The target is a lipase domain-containing protein from Schizophora, and its sequence, which may cover only one domain, is: MLFKSSSAEEHKSVDITKCSNEKISMIFHGWMESCNTNWVIKLRERLTYHRGGCIICIDYGYWADENYLKLWRNFDIITEVLYKEILSLIHKGLNPRQSFLFGFSYGGHIVSTIGRRLPSKYKFKKIDICDMAGPGFDFFTDHNHKDAADNVQCYSSSIDKGSRFYNCHQNIRLGQCGYTQPASLTQSLYSSHGLCVQIYINAFDHPFYALQNPPRWCATANPAQNLPKYFTIGYKESGYRHIHGDIFVPTGLQYPYNLSKKQLARFQALHGY

The starting design, a minibinder of 64 residues, is: MKRLRISDNTELEITDDGALRLRYGNTIIEIRELDDGSYLISVVHTDEDGFISFAVIIPRLPRR

Predicted structure:
Amino acid sequence: MLFKSSSAEEHKSVDITKCSNEKISMIFHGWMESCNTNWVIKLRERLTYHRGGCIICIDYGYWADENYLKLWRNFDIITEVLYKEILSLIHKGLNPRQSFLFGFSYGGHIVSTIGRRLPSKYKFKKIDICDMAGPGFDFFTDHNHKDAADNVQCYSSSIDKGSRFYNCHQNIRLGQCGYTQPASLTQSLYSSHGLCVQIYINAFDHPFYALQNPPRWCATANPAQNLPKYFTIGYKESGYRHIHGDIFVPTGLQYPYNLSKKQLARFQALHGY
Amino acid sequence: MKRLRISDNTELEITDDGALRLRYGNTIIEIRELDDGSYLISVVHTDEDGFISFAVIIPRLPRR
């Protein structure tokens, strides 16, 4: 079942009485976005097909349609309102152990902060975050994202808009060290920041292969090492709980932005790439 | 966006958000200043077999 909160007010309750005993997915959008944003609609479609159950989009678009500095200053207020709503949903039958949360950019900080505040008996099972916002947050926010759920998986696609801290259970560093996507140089459709959610969505249907070892030019304090050959990333990967640290995933120039095995082998042959 | 074509094989561009791009044949180089004064340099080179890419951050030396 698919739910959508209205953006006409600060926050509205979601009726989940039809979602008792169902899997729950929750989607948290970014700055200047809403639940009507195209990638949010695409992700709901993928989650409907591959996960099922009820999908809740947390629409704070009224707040998110602001100057970025104002949005950043309102973070504590927005998260307090949304935290109380999520507690209410849990008390009405939402099961955190059957819940998956996805956050993009600013929404990544919302989902991490809420997950870390919840009592341990309400701890979420899985949180995935795409290019968690850097500006305003990297120097002023506690980065203990691992405490937000049993597993917190973060995707990094840009360094100009994404966080420079890699402190999730898995830190999937997309493209060139997670700093930028090569496609951003050859097409104008998506920024490196925006490609994070496109790649996450495309990974439902296309394999994105991780390098077995980090590239020599990529700085990393906690590299995942000795990954299986052709280890794939994305929502559907079941082995991620046993792999911790920085995972490097090269990306391509054109839709769907994955590399073939041939392209990956060429990269690896050229210098442990 | 501002563009300057130097030759059939060479073009300079300033992106809408202020990055410098150089296209030289099958190679694209982008230089972008980050908020802390460091530079992100990224490269894509294509050939008949695919492409190669990499990026590096050039730090700004701290002032004393």
């Amino acid at each position: 079942m698919l739910f959508k909160s209205s953006s006409a007010e600060e926050h509205k309750s979601v009726d989940i009485t039809k979602c008792s005993n169902e899997k729950i997915s929750m989607i948290f959008h970014g700055w200047m976005e809403s639940c009507n944003t195209n990638w949010v609609i695409k992700l709901r479609e993928r989650l409907t097909y591959h996960r099922g159950g009820c999908i809740i989009c947390i629409d704070y678009g009224y707040w998110a349609d602001e100057n970025y500095l104002k949005l950043w200053r309102n973070f504590d207020i927005i998260t307090e309102v949304l935290y109380k709503e999520i507690l209410s949903l849990i008390h009405k039958g939402l099961n955190p152990r059957q819940s998956f949360l996805f956050g993009f950019s600013y929404g990544g900080h919302i989902v991490s902060t809420i997950g870390r505040r919840l009592p341990s008996k309400y701890k979420f099972k899985k949180i995935d975050i795409c290019d968690m916002a850097g500006p305003g947050f990297d120097f002023f926010t506690d980065h203990n994202h691992k405490d937000a759920a049993d597993n917190v998986q973060c995707y990094s696609s840009s360094i100009d808009k994404g966080s420079r801290f890699y402190n999730c259970h898995q830190n999937i560093r997309l493209g060139q060290c997670g700093y930028t996507q090569p496609a951003s140089l050859t097409q104008s459709l998506y920024s490196s920041h925006g490609l994070c959610v496109q790649i996450y969505i495309n990974a439902f249907d296309h394999p994105f292969y991780a390098l077995q070892n980090p590239p020599r030019w990529c700085a990393t304090a906690n590299p995942a090492q000795n990954l299986p050959k052709y280890f794939t990333i994305g929502y559907k990967e079941s082995g991620y709980r046993h792999i911790h640290g920085d995972i490097f995933v090269p990306t391509g120039l054109q839709y769907p932005y994955n590399l073939s095995k041939k392209q990956l082998a060429r990269f690896q042959a050229l210098h442990g790439y | 966006m501002k563009r300057l074509r130097i030759s059939d094989n060479t073009e300079l561009e300033i992106t809408d958000d202020g990055a410098l791009r150089l296209r030289y044949g099958n190679t694209i180089i982008e230089i972008r200043e980050l908020d802390d004064g460091s530079y992100l340099i990224s490269v894509v080179h294509t050939d008949e077999d695919g492409f190669i890419s990499f990026a590096v951050i050039i730090p700004r030396l701290p002032r004393r």

The site on the target is largely made of loops, which supply Ile159, Asp160, Arg164, Gln176, Tyr179, Trp217 and Leu253. Helices add Pro182, Ser184, Leu185 and Thr186, along with Arg266, Phe267, Leu270 and His271. The binder meets this surface mainly through strands 3 to 6. Residue numbers up to 64 refer to the binder, and higher ones to the target.

All structures and outcomes here are computed, and none rests on a measured affinity. Each variant is compared with the parent sequence, the best design up to that point.

## Variant 1: Asp35→Ser

Put simply, Asp35→Ser is predicted to leave the binder sticking to the target about as before. Asp35 lies in a loop and only grazes the target's Pro135 and Arg164, while serine makes no consistent contact. The acid apparently contributes little, and the parent sequence is kept.

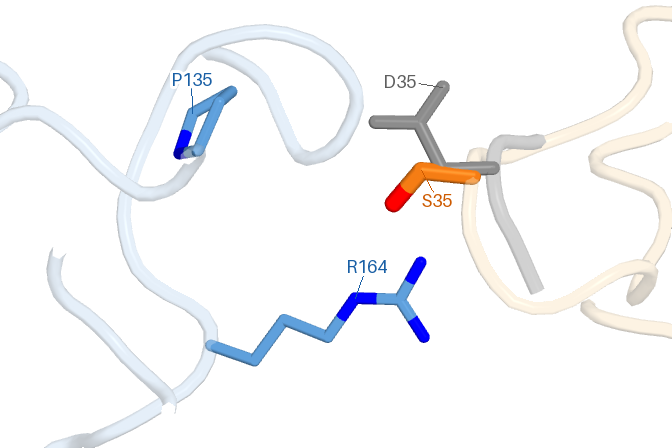
Asp35→Ser beside Pro135 and Arg164, with the old side chain in gray, the new one in orange and target residues in blue. The close-ups each come from a single predicted structure, whose polar contacts are dashed; the description keeps to bonds found in a majority of the models.

## Variant 2: Leu40→Met + Val44→Lys

The Leu40→Met + Val44→Lys change is predicted to hurt binding greatly. Both positions are on strand 5, where Leu40 rests against the target's Tyr179 and Thr180, and Val44 against Pro182, Leu185 and Leu253. The variant has no reliable modelled position on the target. A charged lysine in that nonpolar patch is a plausible cause, but its effect cannot be separated from the methionine's. Neither swap is kept.

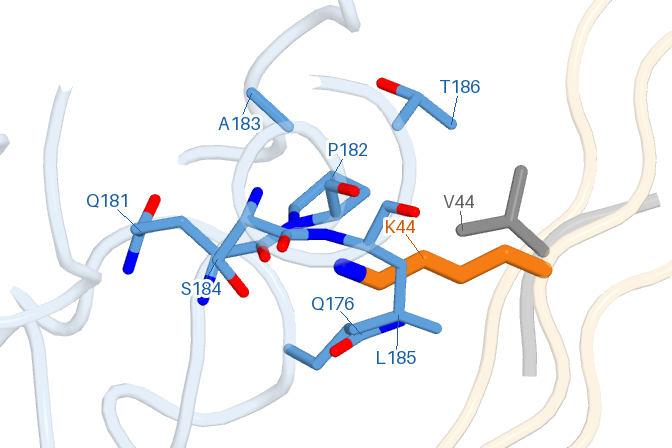
Val44→Lys laid onto the parent's pose, near target residues including Pro182, Leu185 and Thr186.

## Variant 3: Ser53→Ala + Phe54→His

For Ser53→Ala + Phe54→His, the computed verdict is an improved binder. On strand 6, Ala53 keeps serine's contact with the target's Gln176, adds Pro182 and forms a backbone hydrogen bond to His271. His54 lies against Trp217 as phenylalanine did, but lacks its backbone hydrogen bond to Gln176. Elsewhere, Leu40 loses Thr180.

Alanine may fit a close, partly nonpolar space better than serine, while histidine preserves a flat ring beside the tryptophan. The gain belongs to the pair, and both swaps enter the parent sequence.

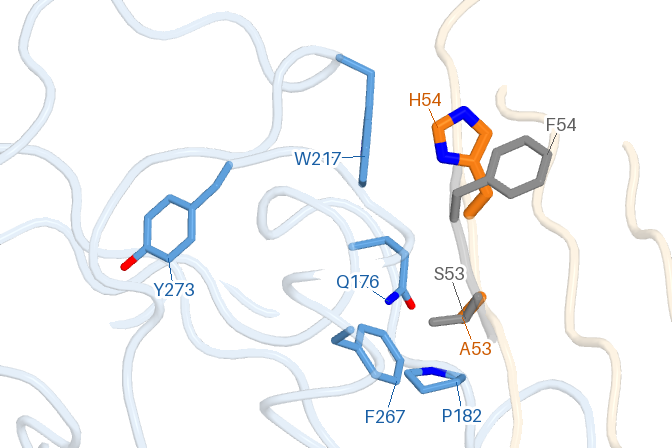
Ser53→Ala + Phe54→His with the target's Gln176, Pro182, Trp217 and Phe267.

## Variant 4: Ala55→Pro

With Ala55→Pro, predicted binding is severely compromised. Ala55, on strand 6, touches the target's Gln176, and proline extends this to Cys177, Tyr179 and Trp217. Leu40, Ser42 and Asp49 also gain contacts, while Ile57 loses Ile159.

The added contacts do not explain the decline. Proline has no backbone NH and restricts the chain's shape, so it may strain the strand. Alanine stays.

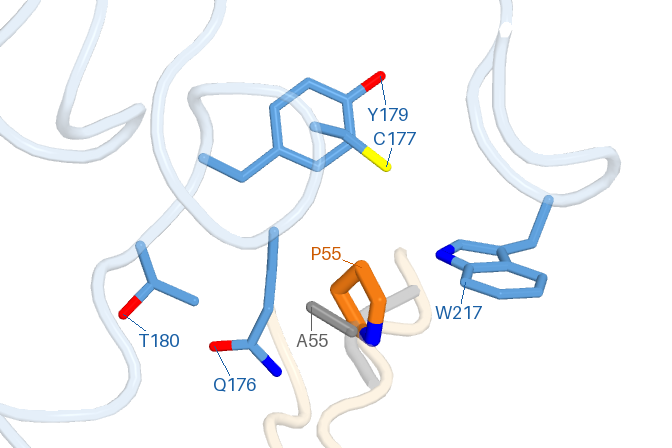
Ala55→Pro among the target's Gln176, Cys177, Tyr179 and Trp217.

## Variant 5: Phe51→Leu

Put simply, Phe51→Leu is expected to make the binder stick far less tightly. The ring of Phe51, on strand 6, sits among the target's Pro182, Gly252, Leu253, Leu259 and Phe267. Leucine reaches only Leu253. Ile28 also loses Thr186 and Ala53 loses Pro182, although Arg21, Leu40 and Val43 pick up contacts.

Both side chains are hydrophobic, so the difference probably lies in size and shape: a broad ring spans a pocket that leucine cannot fill. Phenylalanine is retained.

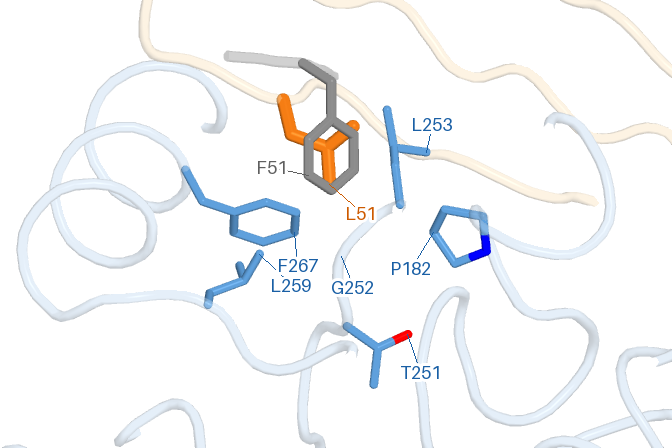
Phe51→Leu with the target's Pro182, Gly252, Leu253, Leu259 and Phe267.

## Variant 6: Asp36→Thr + Val44→Arg

The Asp36→Thr + Val44→Arg change does great harm to predicted binding. In the parent, the loop residue Asp36 forms a salt bridge with the target's Arg164, and Val44 nestles against Pro182, Leu185, Thr186 and Leu253. The variant cannot be placed with confidence.

Threonine removes a charge pair, and arginine brings a long, charged chain to a mostly nonpolar patch. The echo of variant 2 casts suspicion on position 44 without isolating it. Both swaps are dropped.

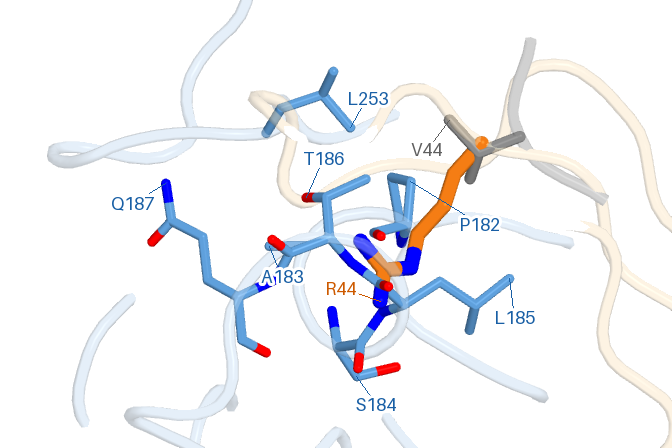
Val44→Arg laid onto the parent's pose, near the target's Pro182, Leu185, Thr186 and Leu253.

## Variant 7: Ala53→Thr

For Ala53→Thr, the computed verdict is an impaired binder. Threonine keeps alanine's contacts with the target's Gln176, Pro182 and His271, and adds a backbone hydrogen bond to Gln176 and a contact with Phe267. The contacts alone therefore do not account for the result. A branched, polar side chain may be awkward where the binder's backbone runs so near the target. Ala53 remains.

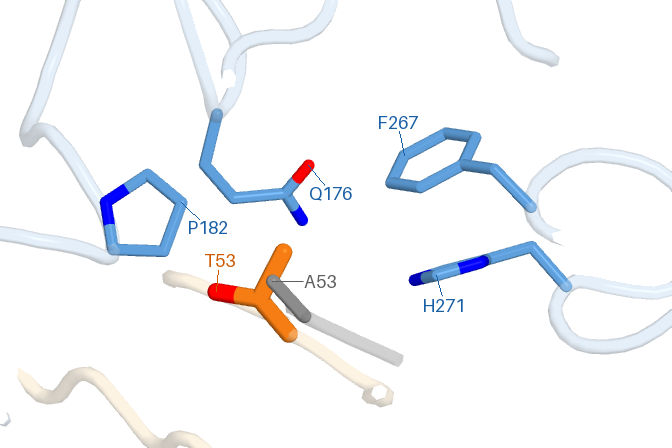
Ala53→Thr beside the target's Gln176, Pro182, Phe267 and His271.

## Variant 8: Arg21→Ala + Glu30→Phe

If Arg21→Ala + Glu30→Phe were made, binding would be expected to suffer badly. Arg21, on strand 3, hydrogen-bonds to the backbone of the target's Ser184, and Glu30, on strand 4, leans on Leu185. No dependable pose emerges for the variant. Alanine cannot supply that hydrogen bond, and phenylalanine may be too bulky beside Leu185, so either could be responsible. The parent sequence stands.

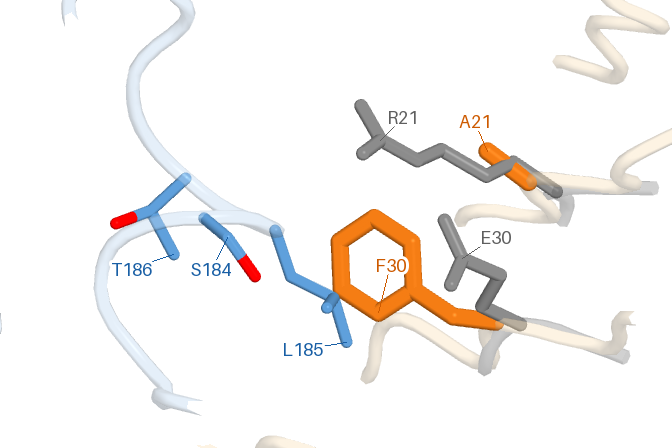
Arg21→Ala + Glu30→Phe laid onto the parent's pose, beside the target's Ser184, Leu185 and Thr186.

## Variant 9: Asp47→Ala

Put simply, Asp47→Ala is predicted to make the binder stick more tightly. Asp47, on strand 5, forms a salt bridge with the target's Arg266, whereas alanine has no lasting contact. The nearby loop residue Asp49 now lies against Arg266 and takes over the bridge. His54 gains His271, while Ala53 loses Pro182 and Ala55 loses Gln176.

Arg266 thus still has an acidic partner, perhaps a better placed one, and removing Asp47 may ease repulsion between neighboring acids. Ala47 joins the parent sequence.

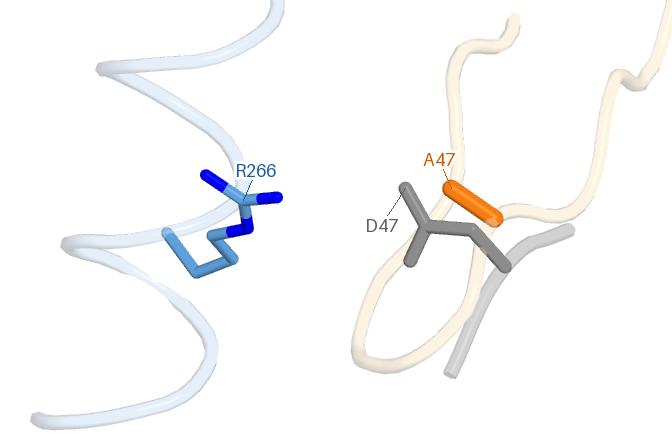
Asp47→Ala beside the target's Arg266.

## Variant 10: Glu30→Tyr + Asp36→Trp

The Glu30→Tyr + Asp36→Trp change hurts predicted binding. Tyr30 touches the target's Leu185 as glutamate did. Trp36 lies against Ile159 and Arg164 but gives up the salt bridge. Arg21 shifts its hydrogen bond from the backbone of Ser184 to that of Leu185, and a hydrogen bond to Gln176 is lost at Ala53 and gained at Ser42.

Arg32 also comes near the target's like-charged Lys161. The new packing may not repay these less favorable charges, though the two swaps cannot be judged separately. Neither is carried forward.

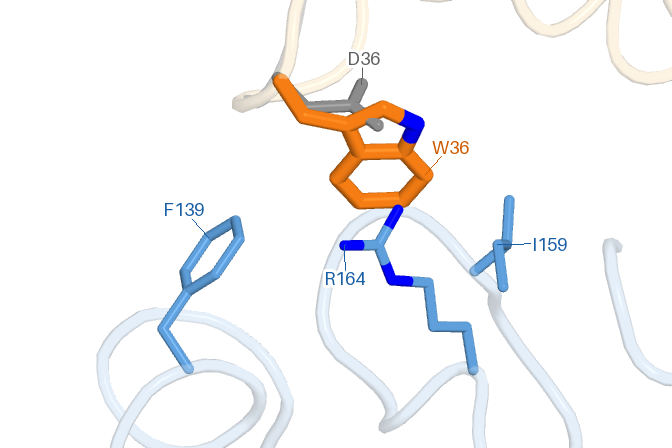
Asp36→Trp with the target's Phe139, Ile159 and Arg164.

## Variant 11: Glu30→Pro

For Glu30→Pro, the computed verdict is a greatly impaired binder. Glutamate rests on the target's Leu185, and with proline the arrangement of the complex becomes uncertain. Proline probably disrupts the backbone hydrogen bonding of strand 4, so the result may say more about the binder's fold than about a need for glutamate. The swap is discarded.

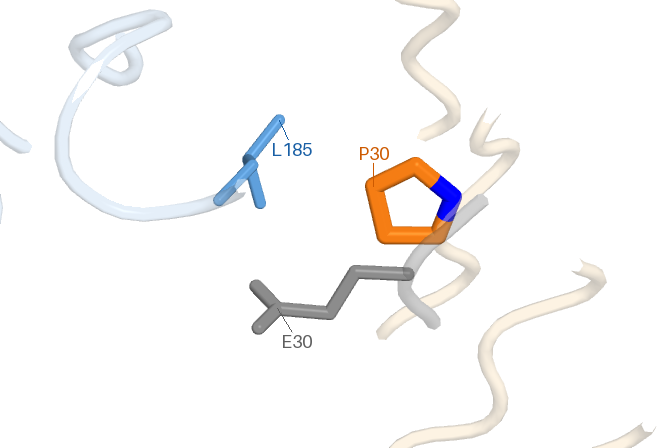
Glu30→Pro next to the target's Leu185.

## Variant 12: Arg21→Phe + Phe51→Val

If Arg21→Phe + Phe51→Val were made, the prediction is that binding would be heavily compromised. The swaps remove the group that hydrogen-bonds to the target's Ser184 and the ring that fills the pocket between Pro182 and Phe267. No trustworthy pose is found. Valine is smaller than the leucine of variant 5, so an underfilled pocket is a likely contributor, while the share of Phe21 is unknown. The parent sequence is unchanged.

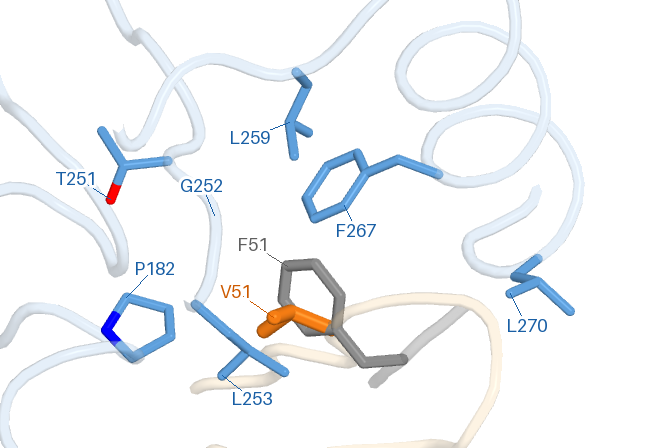
Phe51→Val with the target's Pro182, Leu253, Leu259 and Phe267.

## Variant 13: Asp35→Trp

Put simply, Asp35→Trp is expected to leave the binder sticking much as it did. Where aspartate only brushes the target's Pro135 and Arg164, tryptophan settles against Pro135 and Phe139. Small and large replacements both make little difference, which suggests that this loop position lies at the interface's margin. Asp35 is kept.

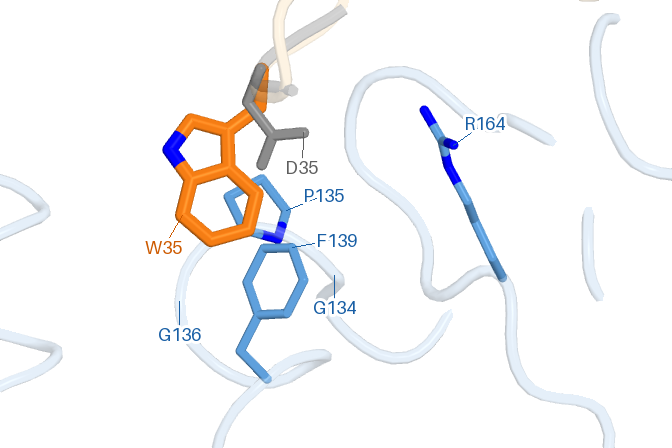
Asp35→Trp near the target's Pro135, Phe139 and Arg164.

## Variant 14: Ala53→Lys

The Ala53→Lys change is predicted to hurt binding severely. Ala53 sits against the target's Gln176, with backbone hydrogen bonds to Gln176 and His271. The lysine variant has no convincing placement. A long, charged side chain probably cannot fit while the strand stays this close, in keeping with the milder penalty for threonine. Alanine is retained.

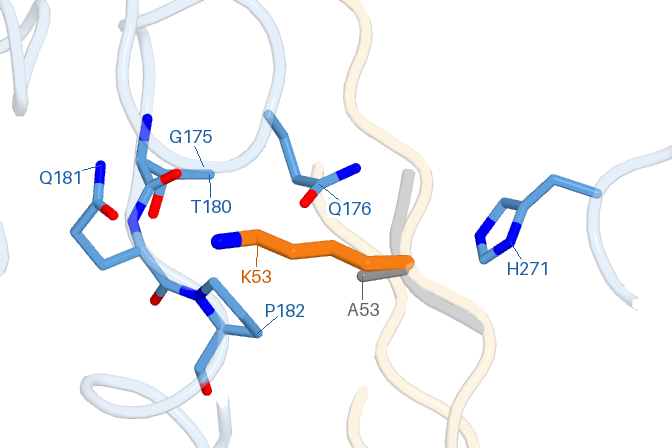
Ala53→Lys laid onto the parent's pose, near the target's Gln176, Pro182 and His271.

## Variant 15: Leu40→Glu + Phe51→Leu

For Leu40→Glu + Phe51→Leu, the computed verdict is a severely impaired binder. Leu40 now rests on the target's Ile159, and Phe51 occupies its pocket. The variant's binding mode is unresolved. Leu51 was already very costly alone in an earlier parent, and a charge beside Ile159 may add to the damage. Neither swap is kept.

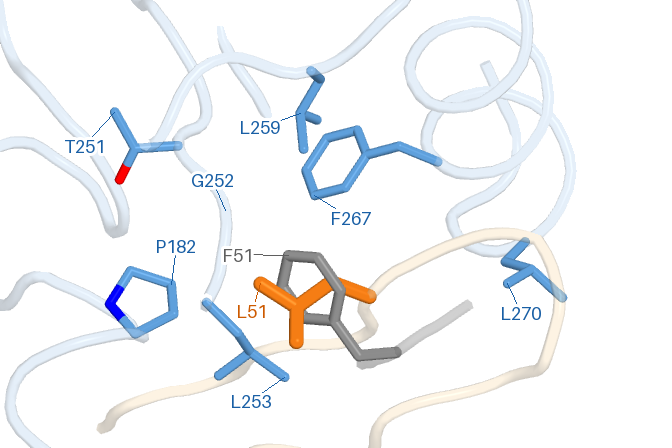
Phe51→Leu with the target's Pro182, Gly252, Leu253, Leu259 and Phe267.

## The resulting design

The best design is variant 9, which carries Asp47→Ala + Ser53→Ala + Phe54→His. It has a confidently modelled interface and is predicted to bind better than the starting design.

Its sequence is: MKRLRISDNTELEITDDGALRLRYGNTIIEIRELDDGSYLISVVHTAEDGFIAHAVIIPRLPRR

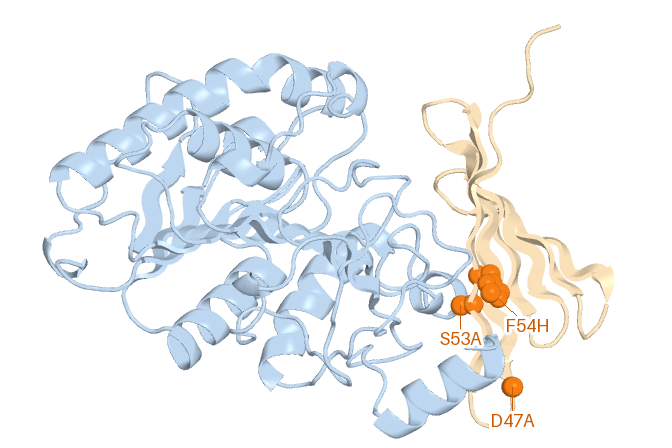
The whole final complex, with the target in pale blue, the binder in pale orange and the side chains that differ from the start as orange spheres.

## What the target wants

The predictions favor a large aromatic side chain at binder position 51, filling the target's pocket of Pro182, Gly252, Leu253, Leu259 and Phe267. They favor alanine at 53, where the backbone meets Gln176 and His271, accompanied by histidine at 54 against Trp217. The target's Arg266 appears best served by Asp49, with alanine at 47.

The favored design also keeps Val44 against Pro182 and Leu185, Leu40 against Ile159, Arg21 bonded to Ser184 and Asp36 paired with Arg164. These positions were changed only in double swaps, so their individual importance is less certain. Position 35 tolerates both serine and tryptophan.

The predictions argue against a smaller side chain at 51, threonine or lysine at 53, and proline at strand positions 30 and 55. More tentatively, they disfavor charges at 40 and 44 and aromatic rings at 30. Extra contacts alone are a poor guide on this target, since several variants gain them with no predicted benefit.